# A nanobody against a Tardiphaga DUF3551 protein

A tyrosine on a β-strand marked the binding site of the target, a DUF3551 domain-containing protein from Tardiphaga sp. Its ring and a neighbouring helix formed a hydrophobic patch bordered by more polar loops.

Target sequence: MKYRLNYLWAIIAVVVSSSSAFADITYNNPRVNNRPVDWCLNPAVQCGRPAADRFCEIAHAGTAVRFHGQRSAVATLILSNKQMCTLNRFDHCDRFDKIVCSATRFD

Starting nanobody: QVQLQESGGGLVQPGGSLRLSCAASGTTLSGNVLGWYRQAPGKERELVASIIEVDSIGYAESVEGRFTISRDNVKNTLYLQMNSLKPEDTAMYYCRDFTTKSWGQGTQVTVSS

Backbone model:
Amino acid sequence: MKYRLNYLWAIIAVVVSSSSAFADITYNNPRVNNRPVDWCLNPAVQCGRPAADRFCEIAHAGTAVRFHGQRSAVATLILSNKQMCTLNRFDHCDRFDKIVCSATRFD
Amino acid sequence: QVQLQESGGGLVQPGGSLRLSCAASGTTLSGNVLGWYRQAPGKERELVASIIEVDSIGYAESVEGRFTISRDNVKNTLYLQMNSLKPEDTAMYYCRDFTTKSWGQGTQVTVSS
């Protein structure tokens, strides 16, 4: 009869109980003023998170937890000043195809 | 004075559908940032769907693909179409107008066999 000696210094599975549920809110192809949201908060600067956070603020949905960008086929709206990024053969506009906002209790 | 009034709640079986309405007076919903919250017993209110102007619609992961938010600007009414309802969707549902900072009184949705 073989004995197995198990040194179980117990790895206790921690059950995380939360008194609150937070639901992230997903915006696919987000738009403001019927225009795709530009990847940058200001022209060519503060790109990605700063622009995504501004969108979530407008949506009353906290801050961005995830986001994804892509090349835009059309002009985009720069959220800081409401100016448009315009397309030409030397310049491109990038947009969000997804922003996930933290669904907090902020109103 | 802004008033929001929800209706359309009720008792349904799992897999069923309900359409909630939120009629507004004292404000025009067009162009406002609007949402639906829900609050289950013993839990805090949580945002489940929002609409920004015409084009930006967001959903909580737990309802995406099953719930649809929409607005009828002629009737000045916000809607939540709820399909494939689950017991976990049981809650009081509230309309929120973020622009005017107004709440509705709520409508109860109960999903039970």
């Amino acid at each position: 009869m073989k004995y197995r000696l198990n040194y179980l210094w117990a790895i206790i599975a921690v059950v995380v109980s939360s008194s609150s549920a937070f639901a992230d809110i997903t915006y696919n192809n987000p738009r403001v003023n019927n225009r795709p949201v530009d990847w940058c908060l200001n022209p060519a600067v503060q790109c990605g998170r700063p622009a995504a956070d501004r969108f979530c603020e407008i949506a009353h949905a906290g801050t961005a937890v995830r986001f994804h960008g892509q090349r835009s086929a059309v002009a985009t709206l720069i959220l800081s000043n409401k100016q448009m990024c315009t397309l030409n053969r030397f310049d491109h506009c990038d947009r969000f195809d997804k922003i996930v906002c933290s669904a907090t209790r902020f109103d | 004075q802004v008033q929001l009034q929800e209706s359309g709640g009720g008792l349904v079986q799992p897999g069923g559908s309900l359409r909630l309405s939120c009629a507004a007076s004292g404000t025009t919903l067009s162009g406002n940032v609007l949402g639906w919250y829900r609050q289950a017993p013993g839990k805090e209110r949580e945002l489940v769907a929002s609409i920004i102007e015409v084009d930006s619609i967001g959903y909580a992961e737990s309802v995406e693909g099953r719930f649809t938010i929409s607005r009828d600007n002629v009737k000045n009414t916000l809607y939540l179409q709820m399909n494939s309802l689950k017991p976990e969707d049981t809650a009081m549902y509230y309309c929120r107008d973020f622009t005017t900072k107004s709440w509705g009184q709520g409508t109860q949705v109960t999903v039970s066999s």

All structures and outcomes here were computed, and none was confirmed by experiment. Residues are numbered sequentially along each chain, not by an antibody scheme.

In the starting model, the binder's CDR2 loop covered the patch. Its Ile52 lay against target Tyr27, Phe55 and Ala59, while its Ser50 hydrogen-bonded to Tyr27. CDR1 and CDR3 met at target His60.

## CDR2 and the hydrophobic patch

The first mutant combined three CDR2 substitutions, Ile52 to Glu, Gly58 to Leu and Tyr59 to Ile, and its predicted binding was far weaker than that of the start. It could not be placed reliably on the target. A carboxylate on the hydrophobic patch would probably be costly, though the other substitutions may have contributed.

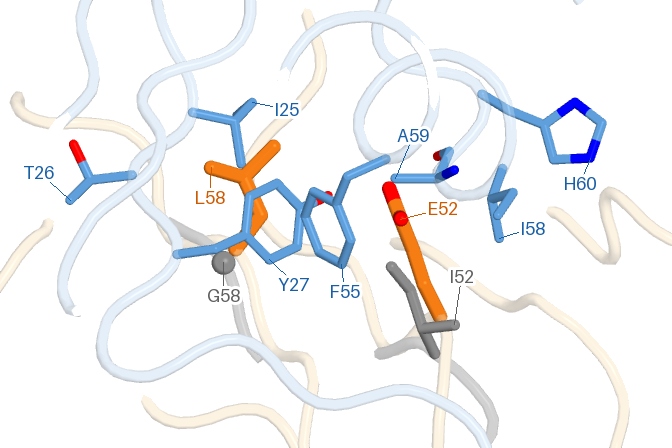
Ile52 to Glu and Gly58 to Leu, overlaid on the earlier pose near target Tyr27, Phe55 and Ala59, with old side chains gray, new ones orange and target residues blue. Only one of the repeated predictions is pictured each time, with dashes for its possible hydrogen bonds; the discussion ignores those that don't recur across predictions.

Ile52 to Val, made alone, gave a better predicted binder, which became the current lead. Valine, shorter by one carbon, still reached target Tyr27, Phe55 and Ala59. Binder Asp55 stopped packing against target Arg31 but held it in a salt bridge. These contacts did not clearly explain the gain.

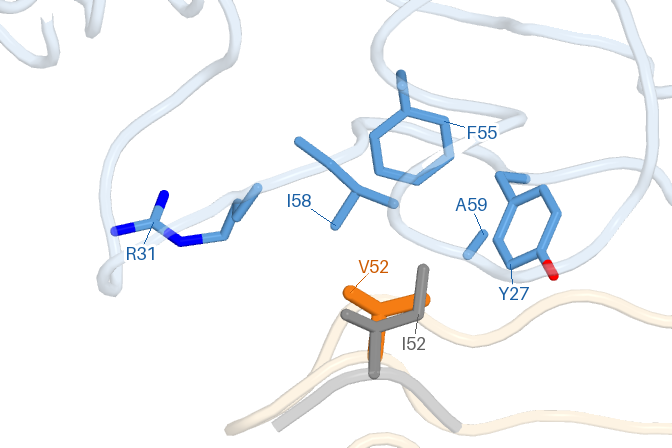
Ile52 to Val, beside target Tyr27, Phe55 and Ala59.

Asp55 to Glu and Tyr59 to Trp in CDR2, with Phe98 to His in CDR3, weakened predicted binding. Glu55 and Trp59 kept the old polar bonds to target Arg31 and Thr26, respectively, and added packing there. However, His98 retained target His60 but lost Asp107, and binder Val52 slipped away from target Tyr27. Those losses may have outweighed the additions.

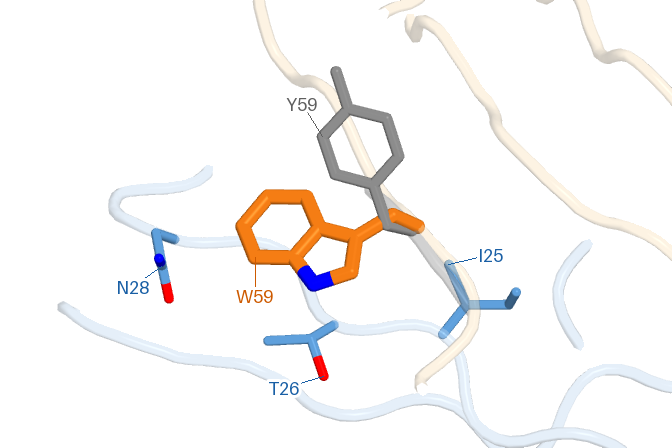
Tyr59 to Trp, beside target Ile25, Thr26 and Asn28.

## The helix end and the strand edge

In CDR1, Val33 to Tyr made a far poorer predicted binder. Valine had rested against target Ala59 and His60 at the end of the helix, whereas tyrosine contacted Ile58 and His60. The ring was probably too bulky to settle over the alanine.

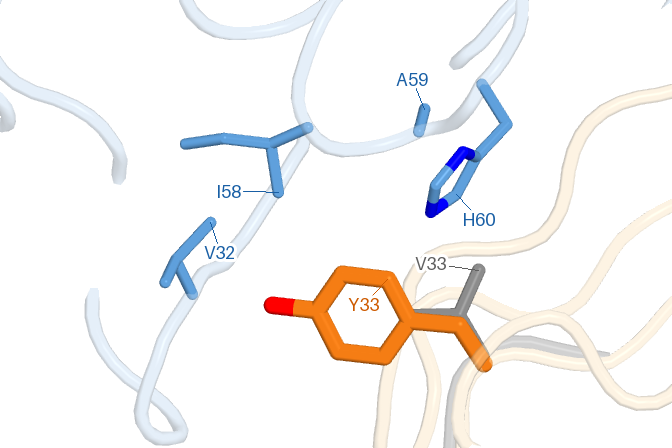
Val33 to Tyr, with target Ile58, Ala59 and His60.

With Gly58 to Leu, Tyr59 to His and, in CDR3, Arg96 to Ala, predicted binding was much weaker. No dependable complex emerged. In the current lead, Gly58 skimmed the target strand from Ile25 to Tyr27, next to the main-chain hydrogen bond between binder Tyr59 and target Thr26. Adding a side chain there might force the backbones apart.

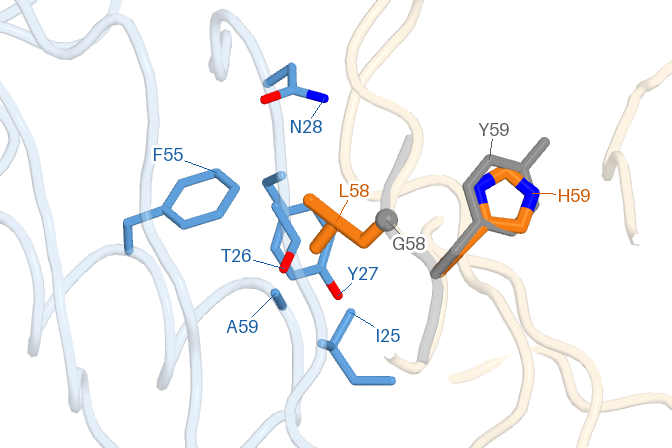
Gly58 to Leu and Tyr59 to His, overlaid on the earlier pose along target Ile25 to Asn28.

## The Arg31 loop and the surroundings of Tyr27

Reversing a CDR2 charge, Glu53 to Arg, gave weaker predicted binding. Glutamate had leaned on target Val32 and hydrogen-bonded to the backbone of Asn33, while arginine only grazed them. The salt bridge from binder Asp55 to target Arg31 also disappeared. Arginine's side chain cannot replace a hydrogen-bond acceptor, which likely loosened the hold on this loop.

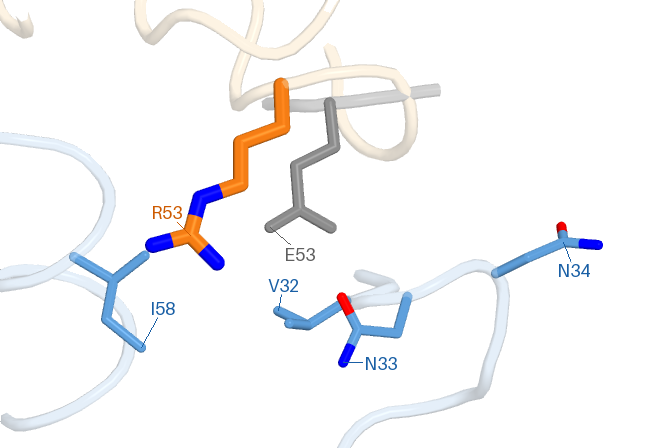
Glu53 to Arg, near target Val32, Asn33 and Asn34.

The mutant carrying Gly58 to Ser, Tyr59 to Phe and Phe98 to Tyr was a much poorer predicted binder. Its placement was too uncertain to show what became of the contacts with target Thr26, His60 and Asp107. Each change was chemically modest, and none could be singled out.

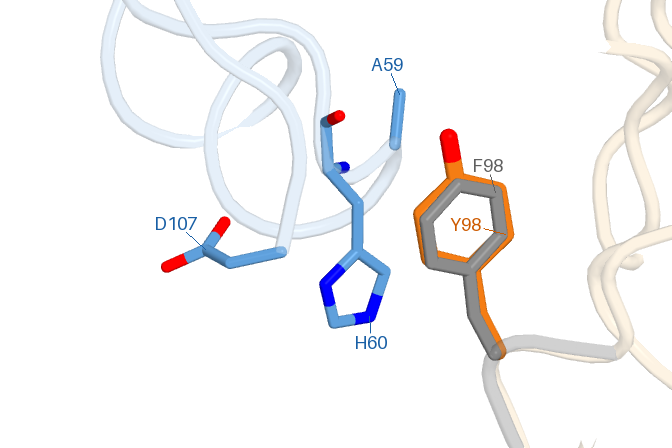
Phe98 to Tyr, overlaid on the earlier pose near target Ala59, His60 and Asp107.

Ser50 to Tyr, Tyr59 to Gln and Phe98 to Tyr together left predicted binding far weaker, with no trustworthy binding geometry. The small serine had hydrogen-bonded to target Tyr27, and an aromatic ring may not have fitted in its place. Binder Tyr98, shared with the previous mutant, was also a suspect.

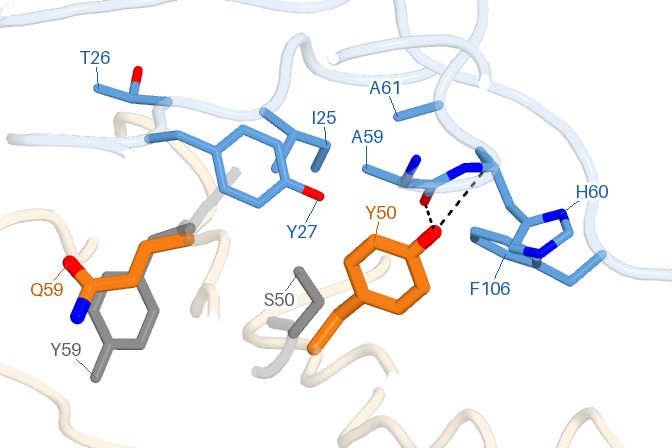
Ser50 to Tyr and Tyr59 to Gln, with target Ile25, Thr26 and Tyr27.

After the single CDR2 substitution Ser56 to Asp, predicted binding fell sharply. The serine had hydrogen-bonded to the backbone of target Arg31, but the mutant found no well-defined position. A plausible cause was a negative charge that could not donate a hydrogen bond and would sit near target Phe55.

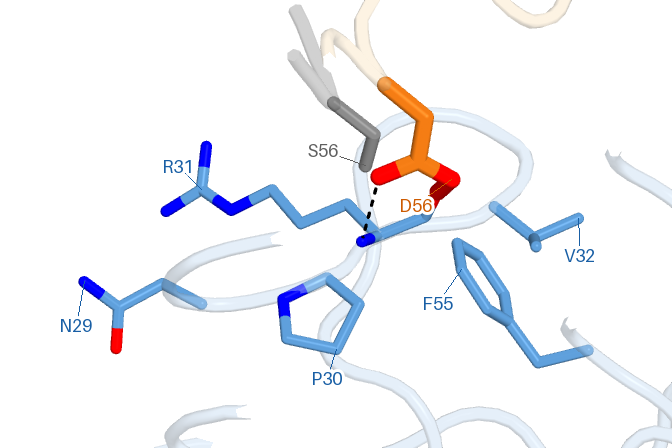
Ser56 to Asp, with target Pro30, Arg31 and Phe55.

Ser50 to Thr produced a poorer predicted binder. The hydrogen bond to target Tyr27 survived, so the contacts offered no explanation, although a tight space might disfavor the extra methyl group.

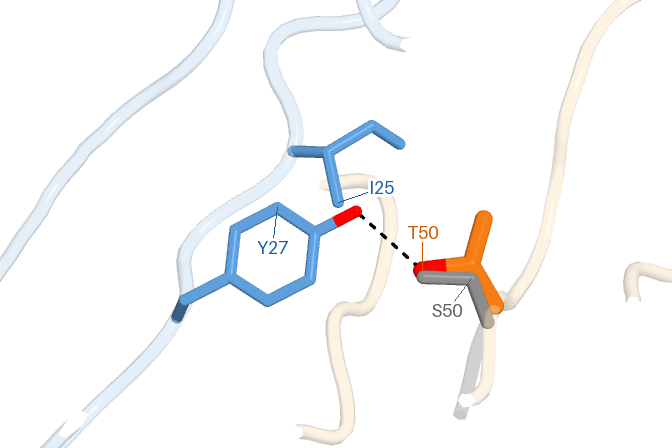
Ser50 to Thr, beside target Ile25 and Tyr27.

Combining Ser50 to Gln, Gly58 to Ala and Phe98 to Trp greatly weakened predicted binding, and the modelled complex was unreliable. All three added bulk, the first two by target Tyr27 and the third by His60, so crowding was a reasonable guess.

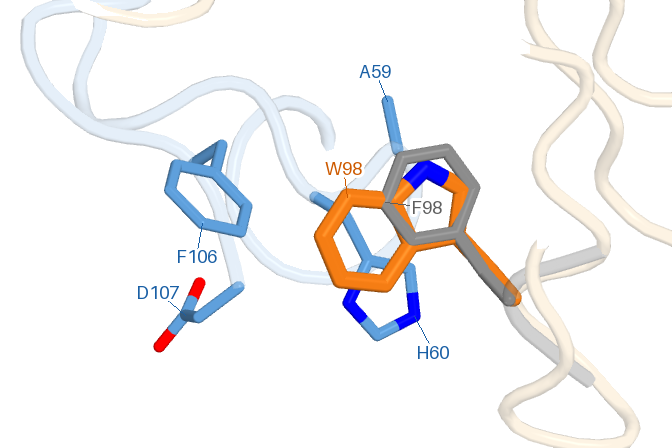
Phe98 to Trp, overlaid on the earlier pose near target His60, Phe106 and Asp107.

## The CDR2 strand and turn

Ile57 to Gln, Gly58 to Val and Arg96 to Lys yielded a far poorer predicted binder, whose orientation was uncertain. The original residues had made only light contact, the first two with the target strand and the arginine with target Asp107. This suggested a clash or a changed CDR2 shape more than lost interactions.

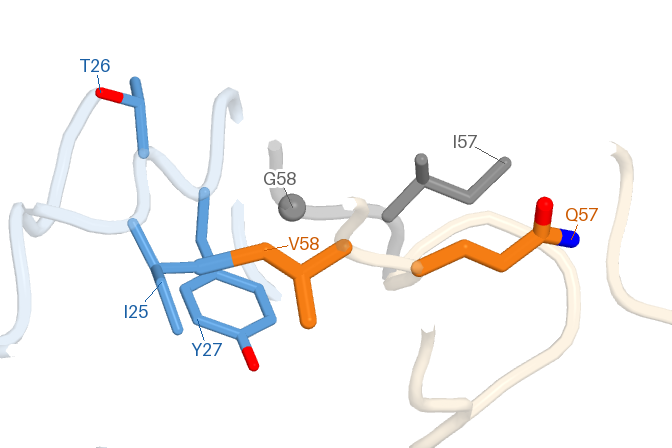
Gly58 to Val and Ile57 to Gln, with target Ile25, Thr26 and Tyr27.

Ile57 to Pro left predicted binding essentially unchanged and was not kept. Like isoleucine, proline merely brushed target Thr26, Tyr27 and Asn28, suggesting that this side chain contributed little. A new hydrogen bond from binder Glu64 to target Asn28 brought no net benefit.

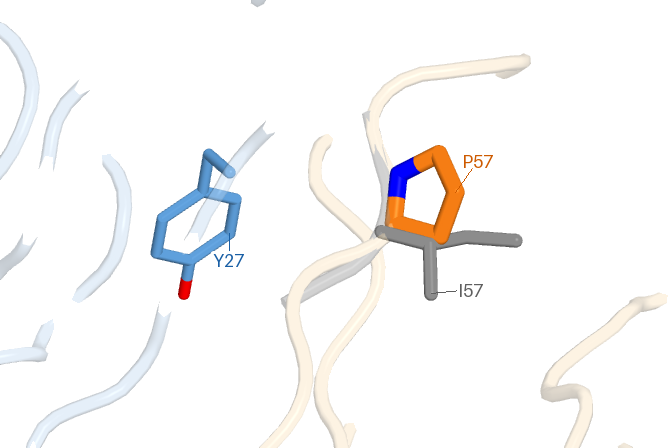
Ile57 to Pro, beside target Tyr27.

Asp55 to Asn, Ser56 to Thr and Ile57 to Thr together strengthened predicted binding, and this mutant became the current lead. Asn55 gave up the salt bridge to target Arg31, and Thr57 stayed peripheral. Thr56 kept the hydrogen bond to the Arg31 backbone while gaining contact with target Tyr27, Pro30 and Phe55. Its methyl group may have supplied the improvement, but it was never tested alone.

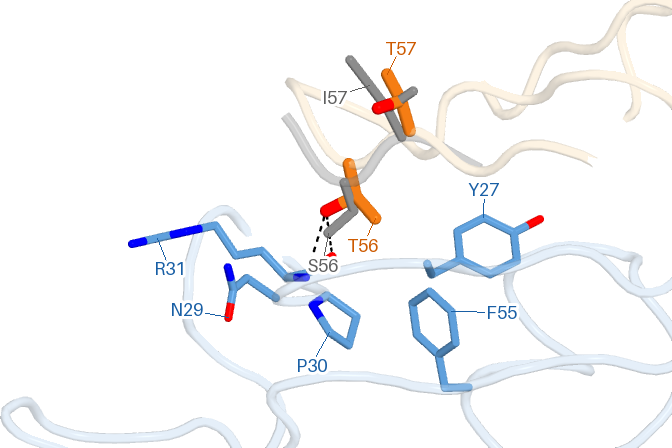
Ser56 to Thr and Ile57 to Thr, with target Tyr27, Pro30, Arg31 and Phe55.

On that background, Val52 to Glu, Asn55 to Pro and Tyr59 to Phe made predicted binding far weaker. No credible complex resulted. Glutamate again replaced a hydrophobic residue facing target Ala59, and proline could also have distorted the turn.

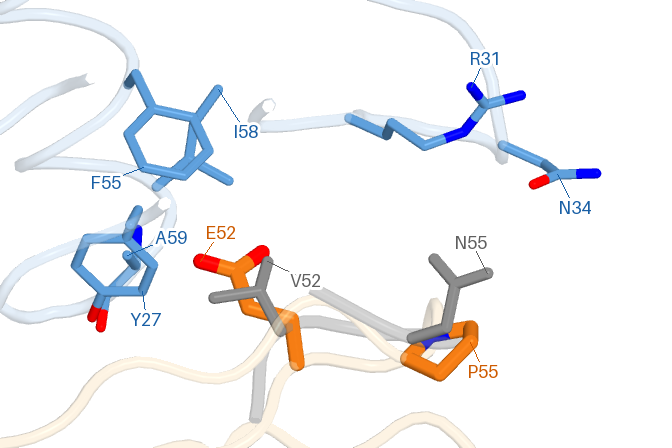
Val52 to Glu and Asn55 to Pro, with target Tyr27, Arg31, Phe55 and Ala59.

The mutant with Val52 to Leu, Thr57 to Leu and Phe98 to Asn was a better predicted binder and took over as the current lead. In the preceding lead, Val52 had packed only against target Ala59, whereas leucine reached Tyr27 and Phe55 too. Leu57 remained marginal, and Asn98 kept the contact with target His60. Elsewhere, binder Ser50 settled against target Tyr27, and binder Glu53 and Glu64 gained hydrogen bonds to the target's Asn34 backbone and Asn28, respectively. Fuller coverage of the patch was a plausible reason, though no substitution was isolated.

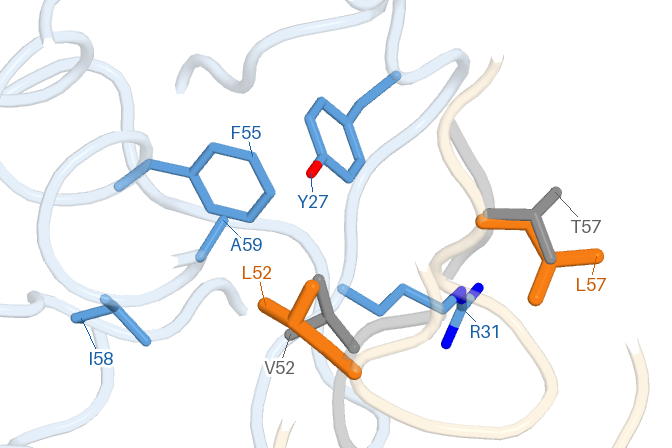
Val52 to Leu and Thr57 to Leu, with target Tyr27, Phe55 and Ala59.

Thr56 to Asn gave much weaker predicted binding. Asparagine preserved the contacts with target Pro30 and Phe55 and the hydrogen bond to the Arg31 backbone, and even added packing against Arg31. Binder Glu44 and Glu53 also gained contact with target Phe22 and Asn33, respectively. The contacts therefore did not account for the drop.

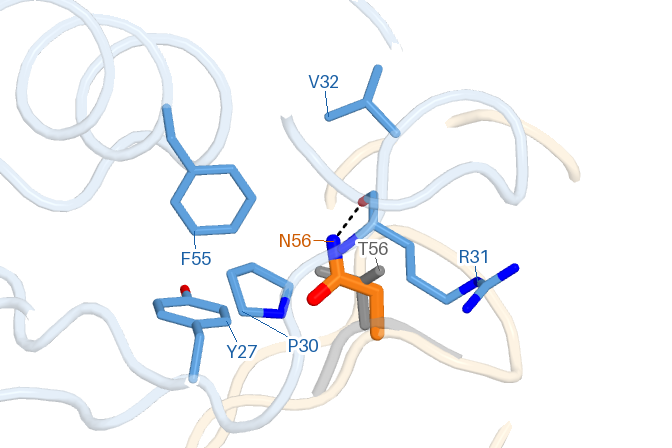
Thr56 to Asn, with target Pro30, Arg31 and Phe55.

## The whole interface

The best design overall carried Ile52 to Leu, Asp55 to Asn, Ser56 to Thr, Ile57 to Leu and Phe98 to Asn. It was a far better predicted binder than the start, with a confidently modelled interface.

Final nanobody: QVQLQESGGGLVQPGGSLRLSCAASGTTLSGNVLGWYRQAPGKERELVASILEVNTLGYAESVEGRFTISRDNVKNTLYLQMNSLKPEDTAMYYCRDNTTKSWGQGTQVTVSS

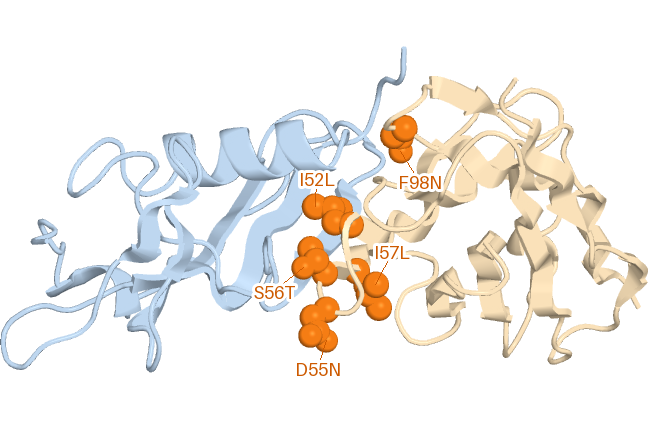
The final complex, with the target pale blue, the binder pale orange and side chains that differ from the start as orange spheres.

The predictions favored a binder anchored through CDR2. This meant an aliphatic residue at position 52, leucine in the best design, over target Tyr27, Phe55 and Ala59. Small hydroxyl side chains flanked it, with Ser50 bonding to target Tyr27 and Thr56 to the Arg31 backbone. Binder Glu53 suited the backbone of target Asn33 and Asn34, and compact Val33 in CDR1 suited the helix end. Binder Tyr59 paired its backbone with target Thr26.

At the target's C-terminus, the final model placed binder Tyr37, Arg45 and Trp103 around Phe106, and binder Arg96 and Lys101 in salt bridges with Asp107, though none was probed alone. Binder position 57 tolerated varied side chains, and positions 55 and 98 accepted asparagine.

The predictions disfavored binder Tyr33, Thr50, Arg53, Asp56 and Asn56, each tested singly. Every mutant that replaced Gly58, put glutamate at 52 or put a large residue at 50 was also a far poorer predicted binder, although that evidence came only from combined substitutions.